Target, an mRNA interferase from Brevundimonas (the chain may be one domain of it): MVQRGEIWWIKLDPTVGHKIRKTRPCVIVSPDAMNRSGASIIVPLTGGGAHRRFRVPASVQDKPGSAAVDQVRTVDHTRLGRRIGEADPRLLREVLAVLREMFED
Starting binder, a nanobody of 118 residues: QVQLQESGGGLVQPGGSLRLSCIASGRTSSILVIGWFRQVPGKERTFVSGILLIRGSAYYVNSVKGRFTISRDRAKNTVYLQMNSLKPEDTAVYYCAALDLETLKMYWGQGTQVTVSS

Folding the sequences together gives this model.
Amino acid sequence: MVQRGEIWWIKLDPTVGHKIRKTRPCVIVSPDAMNRSGASIIVPLTGGGAHRRFRVPASVQDKPGSAAVDQVRTVDHTRLGRRIGEADPRLLREVLAVLREMFED
Amino acid sequence: QVQLQESGGGLVQPGGSLRLSCIASGRTSSILVIGWFRQVPGKERTFVSGILLIRGSAYYVNSVKGRFTISRDRAKNTVYLQMNSLKPEDTAVYYCAALDLETLKMYWGQGTQVTVSS
């Protein structure tokens, strides 16, 4: 079903001060043992900001963008839309490295 | 590697409460999430609740929202699951689990039995 490294359209709640709910491509970073239980940890992909702190350059549907590691969150699978594809294994590794950097701060 | 020790399970009547504890020890510096899974005999473990350590944000599956609360005590390296309004369908072995970013593996405790019965 949902597997680590897949990219899915996911409905995200707005952050404080932002009113627009948005469906965004997101990378699944949780292990499959968690994914089988109906929830996943995800990192959203955005259309820009690759040089911003805690962002990793990424291609999103053949367009430049970034993985917003600073926006990591858990979502239930009722928020998942369609599967887009799979992330480059290098992208997944870099996302995890940035998560560790944020945690050690 | 991280080691996890659960406690707090037991027998309780419907509507009762229990608090589970999970003490993390060993190498904890790279743990992204600590959470709880539960397992009924003959079925796979299912995720119940987790806390993302870098943000302190909590997540719950729908069947336990409003009844269970996950929290942590950073000083004691302990994660708690407060389980209120318990139902017979909550009966299971509850496992603490941690995701380690350095090894990319889930690590598990030994499990603690929760039984909700009249």

mRNA interferases are toxin enzymes that cut messenger RNA. The site considered here combines strand residues (Ala39, Ile41, Arg73, Thr74, Asp76), helix residues (among them Ala33, Met34, Arg79, Leu99, Arg100, Met102 and Phe103) and loop residues such as Arg4, Pro31, Asp70 and Val72. It therefore offers greasy surface next to charged and polar groups. Both chains are numbered sequentially, so the nanobody numbers follow no antibody scheme. All structures and outcomes below were computed; none was measured in an assay. Each step was compared with the reference, the best design up to that point, beginning with the starting binder.

## Step 1: L104D

In CDR3, Leu104 of the binder became aspartate. The edit was predicted to improve binding, and the edited design became the reference. The starting binder had no placement reliable enough to read, so the old leucine's contacts are unknown. In the new model, Asp104 formed a salt bridge with target Arg4. Opposite charges meeting there probably helped, though the missing earlier pose prevents a direct comparison.

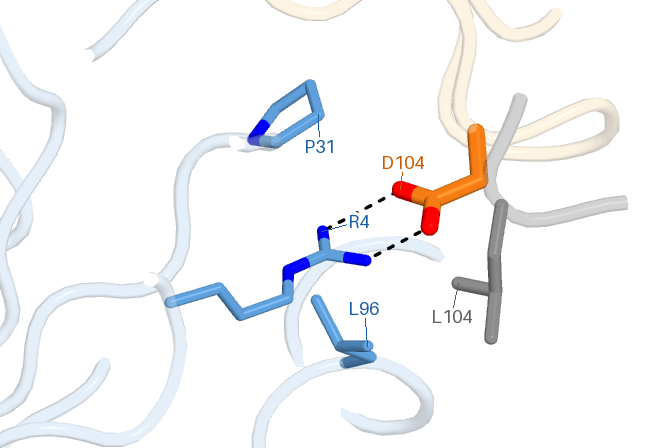
Close-up of L104D near target residues Arg4, Pro31 and Leu96, with the old side chain in gray, the new one in orange and the target's residues in blue. Each close-up shows one of several predicted models, with close polar atoms joined by dashes; a bond that most other predictions lack is treated as absent in the text.

## Step 2: V33F

Val33, in CDR1 of the binder, was replaced by phenylalanine. The calculation favored this edit by a large margin, and Phe33 was carried forward. The valine had rested against target Ile41; the phenylalanine reached both Ile41 and Met34. Neighboring Leu32 of the binder lost its own contact with Ile41. The likely reason for the gain is that a larger nonpolar side chain covered more of this greasy patch.

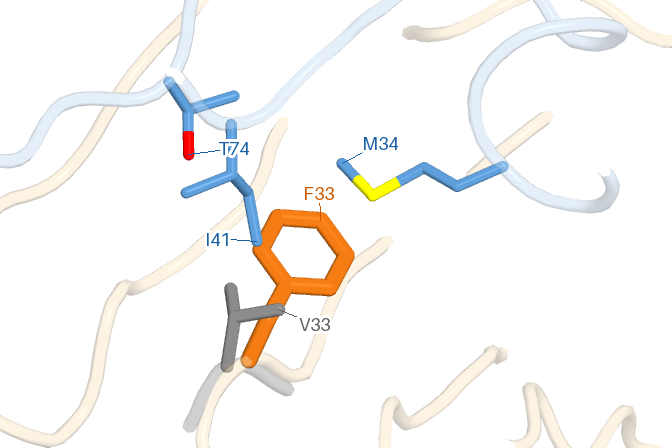
Close-up of V33F with target residues Met34, Ile41 and Thr74.

## Step 3: S29Y, L32A, F33L, I54D

Three edits fell in CDR1 and one, I54D, in CDR2. Together they were predicted to be severely damaging, so the reference stayed as it was. Leu33 kept contact with Ile41 but lost Met34. Asp54 still touched Phe103 but no longer Met102, which Ile54 had also covered. Ala32 now lay against Phe103, while Tyr29 only grazed Phe103 and Glu104. Elsewhere, the binder's Met106 lost Ala33, and the backbone of Leu101 gained a hydrogen bond to Arg100. Less nonpolar contact may explain the drop, but the four edits cannot be separated.

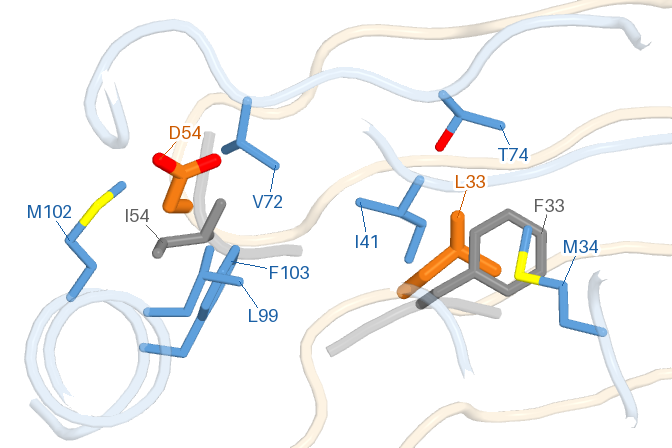
Close-up of F33L and I54D with target residues Met34, Ile41, Val72, Thr74, Leu99, Met102 and Phe103.

## Step 4: M106L

Met106, near the end of CDR3, became leucine. This was predicted to be tolerated, with binding about level, and the reference was kept. Methionine and leucine both lay against Ala33 and Met34 of the target. The two side chains are similar in size and both nonpolar, which fits the unchanged result.

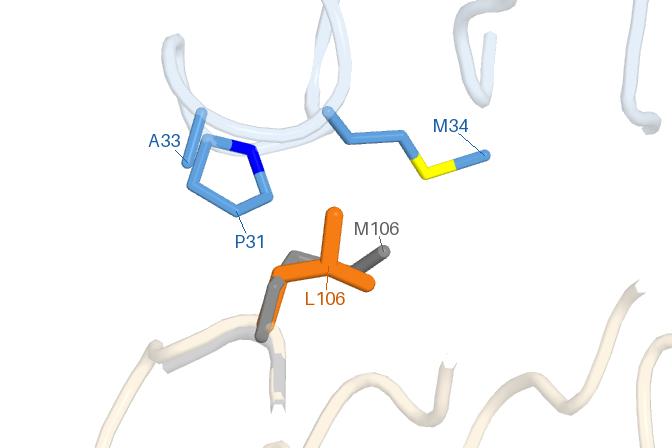
Close-up of M106L with target residues Pro31, Ala33 and Met34.

## Step 5: S29N

Here CDR1 residue Ser29 became asparagine. The calculation showed essentially no change, and the reference remained in place. Serine had made only slight contact with target Phe103, and asparagine did no more. With so little contact at stake, a neutral outcome is unsurprising.

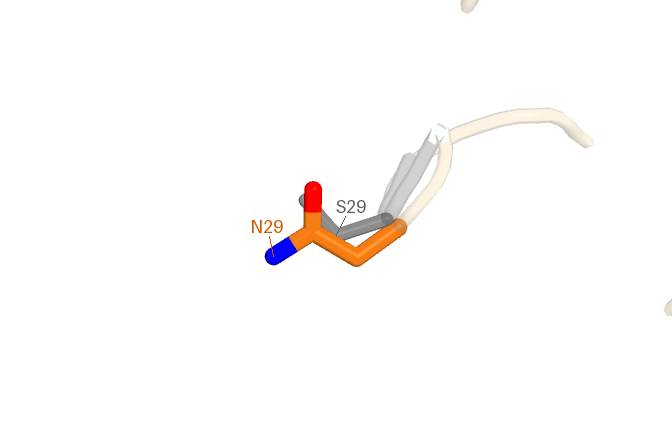
Close-up of S29N, where no target residue is close enough to be drawn.

## Step 6: L52Y

Leu52 in CDR2 was exchanged for tyrosine. The edit was predicted to impair binding, and Leu52 was retained. The leucine had covered Ile41, Val72 and Arg73. Tyrosine kept Ile41 and Arg73, lost Val72, and gained hydrogen bonds to Thr74, including one to its backbone. Around it, Val61 of the binder lost Asp76 and Met106 moved from Ala33 to Pro31, while Phe37 gained Met34 and the backbone of Leu101 bonded to Arg100. The new polar contacts apparently did not repay the disturbance, although the contacts alone do not settle why.

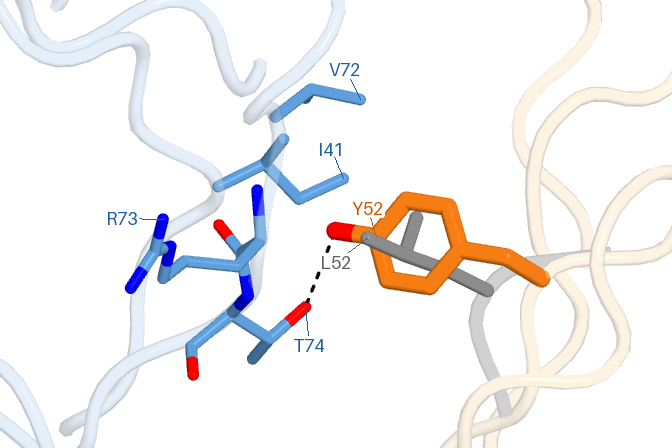
Close-up of L52Y with target residues Ile41, Val72, Arg73 and Thr74.

## Step 7: S29L

Position 29 was edited again, this time from serine to leucine. Predicted binding was practically the same, and the reference did not change. Leucine, like serine, only brushed Phe103 on the target. Greasiness probably gains little where there is almost no target surface to cover.

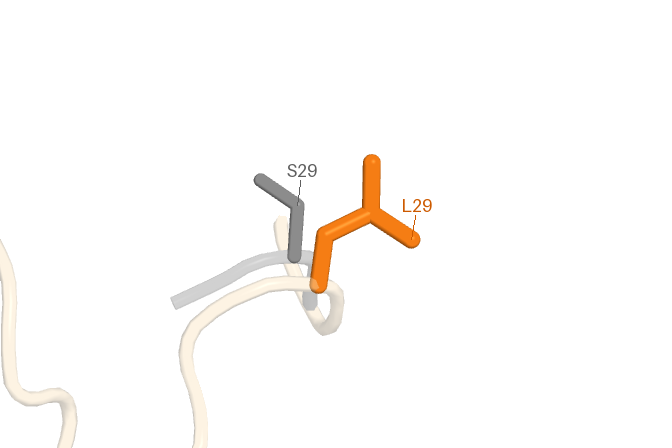
Close-up of S29L, where no target residue is close enough to be drawn.

## Step 8: F33E, Y59W, L99K, L101Y

This step changed one residue in CDR1, one in CDR2 and two in CDR3. The combination was predicted to bind far worse, and the reference was kept. In the reference, Phe33 covered Met34 and Ile41, Tyr59 covered Arg73 and Thr74, Leu99 lay on Pro31, and Leu101 touched Leu99, Arg100 and Phe103 of the target. The edited design had no reliable placement, so its new contacts cannot be described. Putting charges at positions 33 and 99, both previously in nonpolar contact, is a plausible cause, but no single edit can be blamed.

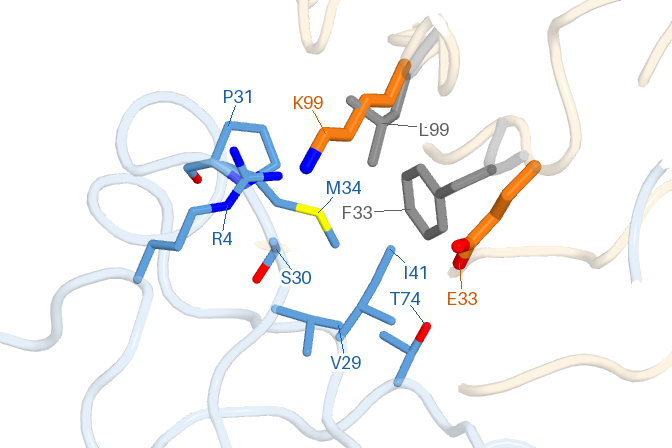
Close-up of F33E and L99K, with the variant laid onto the earlier design's pose, near target residues Arg4, Val29, Ser30, Pro31, Met34, Ile41 and Thr74.

## Step 9: I54L

Ile54 in CDR2 became leucine. The edit was predicted to be tolerated, neither helping nor hurting noticeably, and isoleucine stayed in the reference. Both side chains rested against Met102 and Phe103 of the target. They are nonpolar and equal in size, so the similar outcome makes sense.

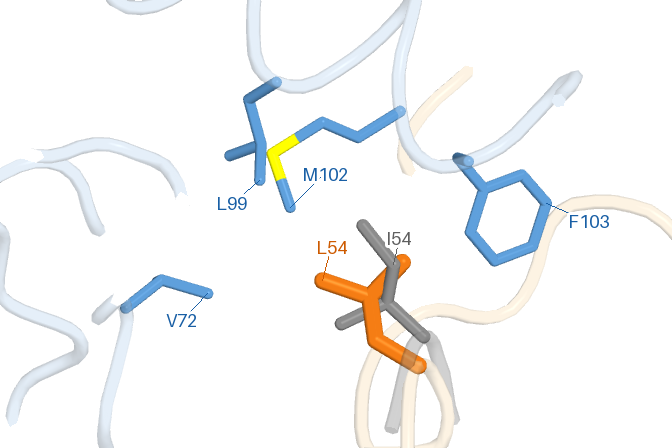
Close-up of I54L with target residues Val72, Leu99, Met102 and Phe103.

## Step 10: Y59L

Tyr59, also in CDR2, was replaced by leucine. Computed binding was about equal, so the reference was left alone. Tyrosine had lain against Arg73 and Thr74; leucine touched Thr74, Val75 and Asp76 instead. Other binder contacts shifted too: Phe47 gained Ser37, Met106 exchanged Ala33 for Pro31, and Val61 lost Asp76. These gains and losses may have balanced.

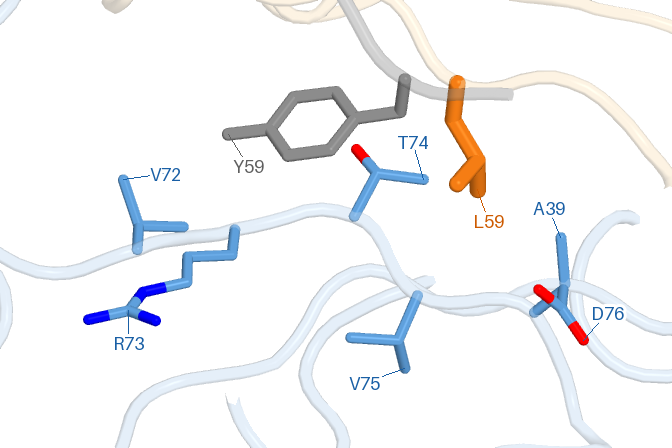
Close-up of Y59L with target residues Ala39, Val72, Arg73, Thr74, Val75 and Asp76.

## Step 11: S30Y, L52F, Y59H, M106Y

Four edits were spread across all three CDRs. As a set they were disfavored by the calculation, and none was carried forward. Tyr30 gained contact with Arg100 and Phe103 and a hydrogen bond to Glu104, where serine had merely grazed Phe103. Phe52 matched leucine's contacts with Ile41, Val72 and Arg73. His59 kept Thr74, adding a hydrogen bond to its backbone and another to Asp76, but lost Arg73. Tyr106 kept Met34 but lost Ala33. Nearby, Leu32 gained Phe103, Phe37 and Phe47 gained Met34, and Val61 lost Asp76. The contacts do not clearly explain the poorer result.

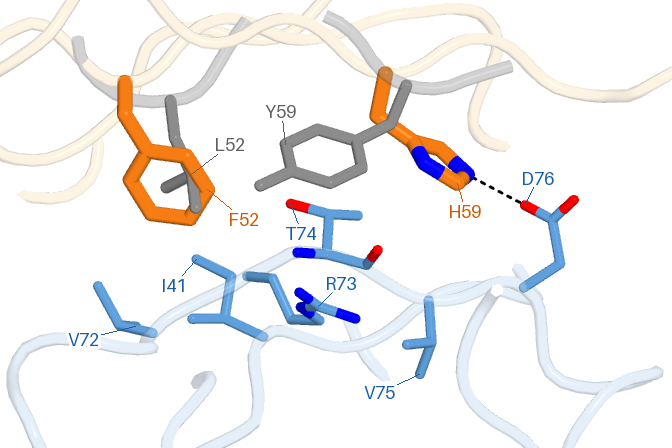
Close-up of L52F and Y59H with target residues Ile41, Val72, Arg73, Thr74, Val75 and Asp76.

## Step 12: I54G

Position 54 was tested once more, with isoleucine cut back to glycine. The variant was predicted to bind worse, and Ile54 was kept. Glycine only skimmed Phe103, and the contact with Met102 disappeared. Leu101 of the binder also lost Phe103, while Tyr59 traded Arg73 for Val75 and a hydrogen bond to Asp76, and Leu32 gained Ile41. Losing the nonpolar side chain is the likeliest reason.

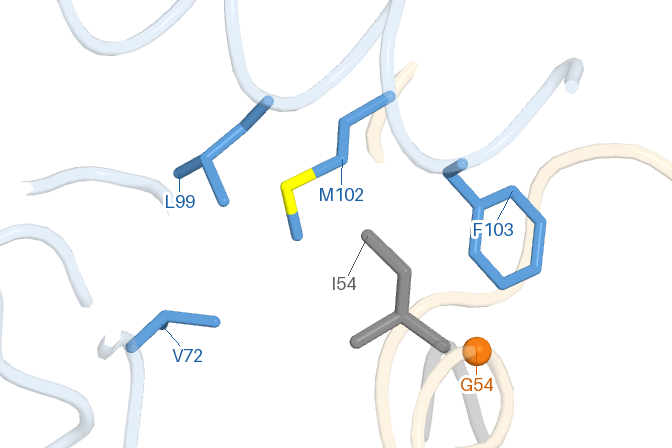
Close-up of I54G with target residues Val72, Leu99, Met102 and Phe103.

## Step 13: R55T

Arg55 in CDR2 became threonine. Binding was predicted to hold steady, and the reference kept its arginine. Arg55 had made slight contact with Asp70 and Met102; Thr55 made slight contact with Val72. Val61 lost Asp76, while the backbone of Leu101 gained a hydrogen bond to Arg100. As arginine contributed little contact here, little was probably lost with it.

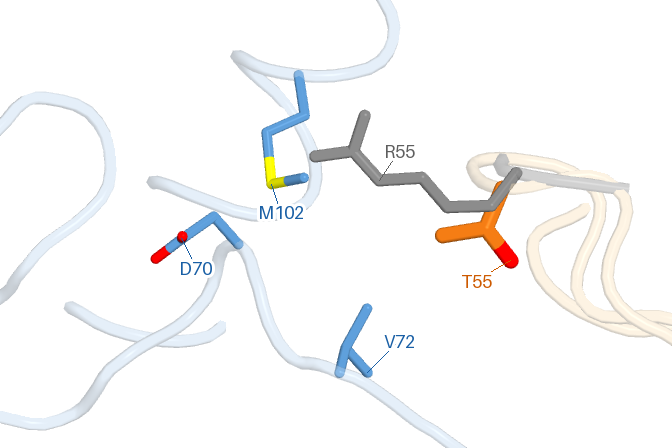
Close-up of R55T with target residues Asp70, Val72 and Met102.

## Step 14: S29V, S30N, I31V, F33V

All four edits were in CDR1. The set was predicted to be strongly damaging, and the reference stood. Residues 29, 30 and 31 made only slight contact with the target before and after. Val33, however, touched Ile41 without Met34, which Phe33 had also covered. Leu32 gained Ile41, and Met106 lost Ala33. Step 2 had isolated the valine-to-phenylalanine difference, so returning to the smaller side chain probably contributed, though the other edits may have added to the harm.

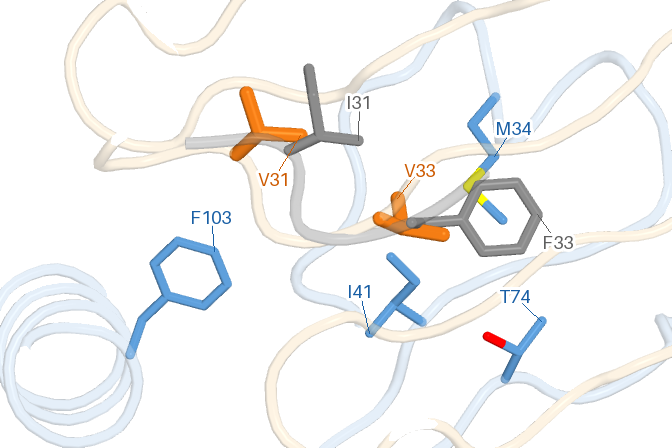
Close-up of F33V and I31V with target residues Met34, Ile41, Thr74 and Phe103.

## Step 15: S29G, F33M, L52A, L101M

These edits touched all three CDRs. Binding was predicted to be far worse, so the reference was unchanged. It had relied on Phe33 against Met34 and Ile41, Leu52 against Ile41, Val72 and Arg73, and Leu101 against Leu99, Arg100 and Phe103. The variant gave no trustworthy pose, leaving its contacts unknown. The smaller alanine at position 52 may have cost nonpolar cover, but the edits were not tested apart.

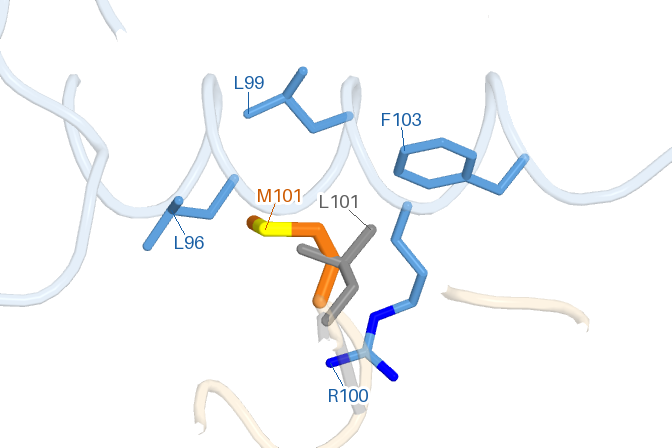
Close-up of L101M with target residues Leu96, Leu99, Arg100 and Phe103.

## Step 16: L32D

Leu32 in CDR1 became aspartate. The edit was predicted to impair binding, and leucine was retained. Leu32 had made light contact with Ile41, Leu99 and Phe103; Asp32 instead formed a salt bridge with Arg100. Phe37, Phe47 and Leu99 of the binder all gained Met34, and Lys65 no longer sat near the like-charged Arg79. Against that, Leu101 lost Phe103 and Val61 lost Asp76. A charge placed among nonpolar neighbors may have cost more than the salt bridge returned.

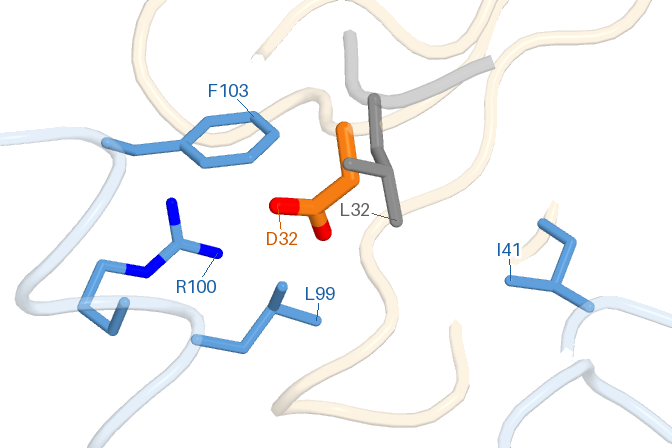
Close-up of L32D with target residues Ile41, Leu99, Arg100 and Phe103.

## Step 17: L52D

Leu52 was edited again, now to aspartate. The calculation disfavored it, and Leu52 remained in the reference. Leucine's contacts with Ile41, Val72 and Arg73 vanished, and aspartate held no lasting contact with the target. A small charged side chain is a poor substitute for nonpolar cover, which probably accounts for the loss.

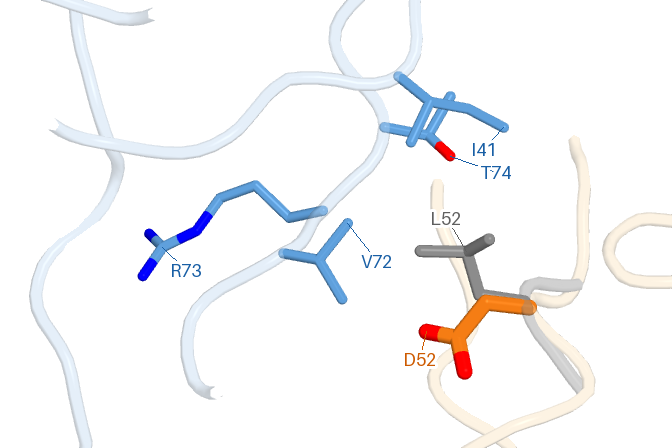
Close-up of L52D with target residues Ile41, Val72, Arg73 and Thr74.

## Step 18: S30F, L53S, A58T, L99F

One edit lay in CDR1, two in CDR2 and one in CDR3. Together they were predicted to be advantageous, and all four entered the reference. Phe30 lay firmly against Phe103, which Ser30 had only grazed. Phe99 kept Pro31 and added Ile41. Ser53 touched Phe103 where Leu53 had made no lasting contact, and residue 58 had none before or after. Leu32 gained Ile41 and Phe103, Arg55 gained a hydrogen bond to the backbone of Val72, and Val61 lost Asp76. The added aromatic contact is a reasonable explanation, but the gain belongs to the set.

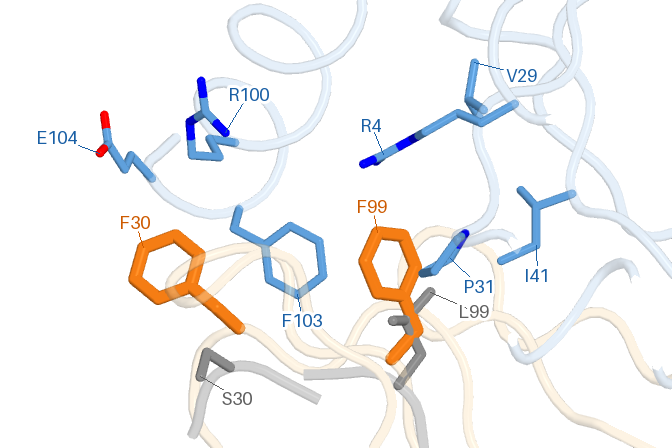
Close-up of L99F and S30F with target residues Arg4, Val29, Pro31, Ile41, Arg100, Phe103 and Glu104.

## The final design

The design from step 18 was the overall best, predicted to bind far better than the starting binder and with a confident modelled interface.

Final binder: QVQLQESGGGLVQPGGSLRLSCIASGRTSFILFIGWFRQVPGKERTFVSGILSIRGSTYYVNSVKGRFTISRDRAKNTVYLQMNSLKPEDTAVYYCAAFDLETDKMYWGQGTQVTVSS

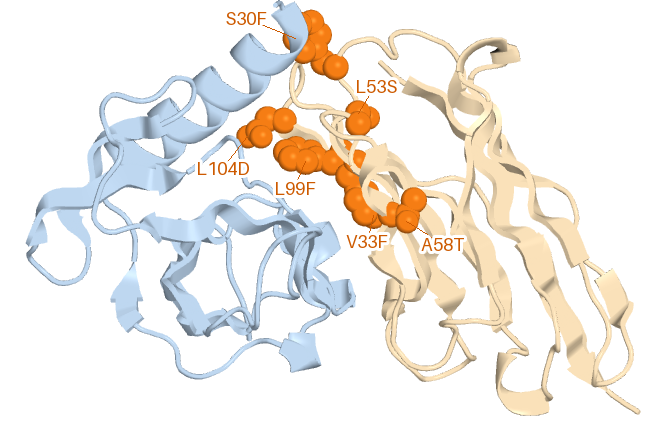
The whole final complex, with the target in pale blue, the binder in pale orange and the side chains that differ from the start as orange spheres.

## What this target wants from a binder

The predictions favor a largely nonpolar interface pinned by a few polar contacts. Position 33 carries much of it and wants phenylalanine over Met34 and Ile41; valine was clearly poorer, and leucine, methionine and glutamate appeared only in losing sets. Position 52 wants leucine: tyrosine and aspartate each lost ground alone. Position 54 needs a branched nonpolar side chain such as isoleucine or leucine against Met102 and Phe103, not glycine. Position 32 favors leucine over aspartate, even though the aspartate found Arg100.

In CDR3, aspartate at 104 suits Arg4, and either methionine or leucine serves at 106. Leucine at 101 touches Leu99, Arg100 and Phe103, but its replacements were never tested alone. Phenylalanine at 30 and 99 looks promising over Phe103 and over Pro31 and Ile41, with the caution that both arrived in a group.

Positions 29, 55 and 59 accepted the single edits tried, so they leave room for other needs. What to avoid is shrinking or charging the side chains that cover the greasy surface, or counting on a new hydrogen bond or salt bridge to make up for lost nonpolar contact.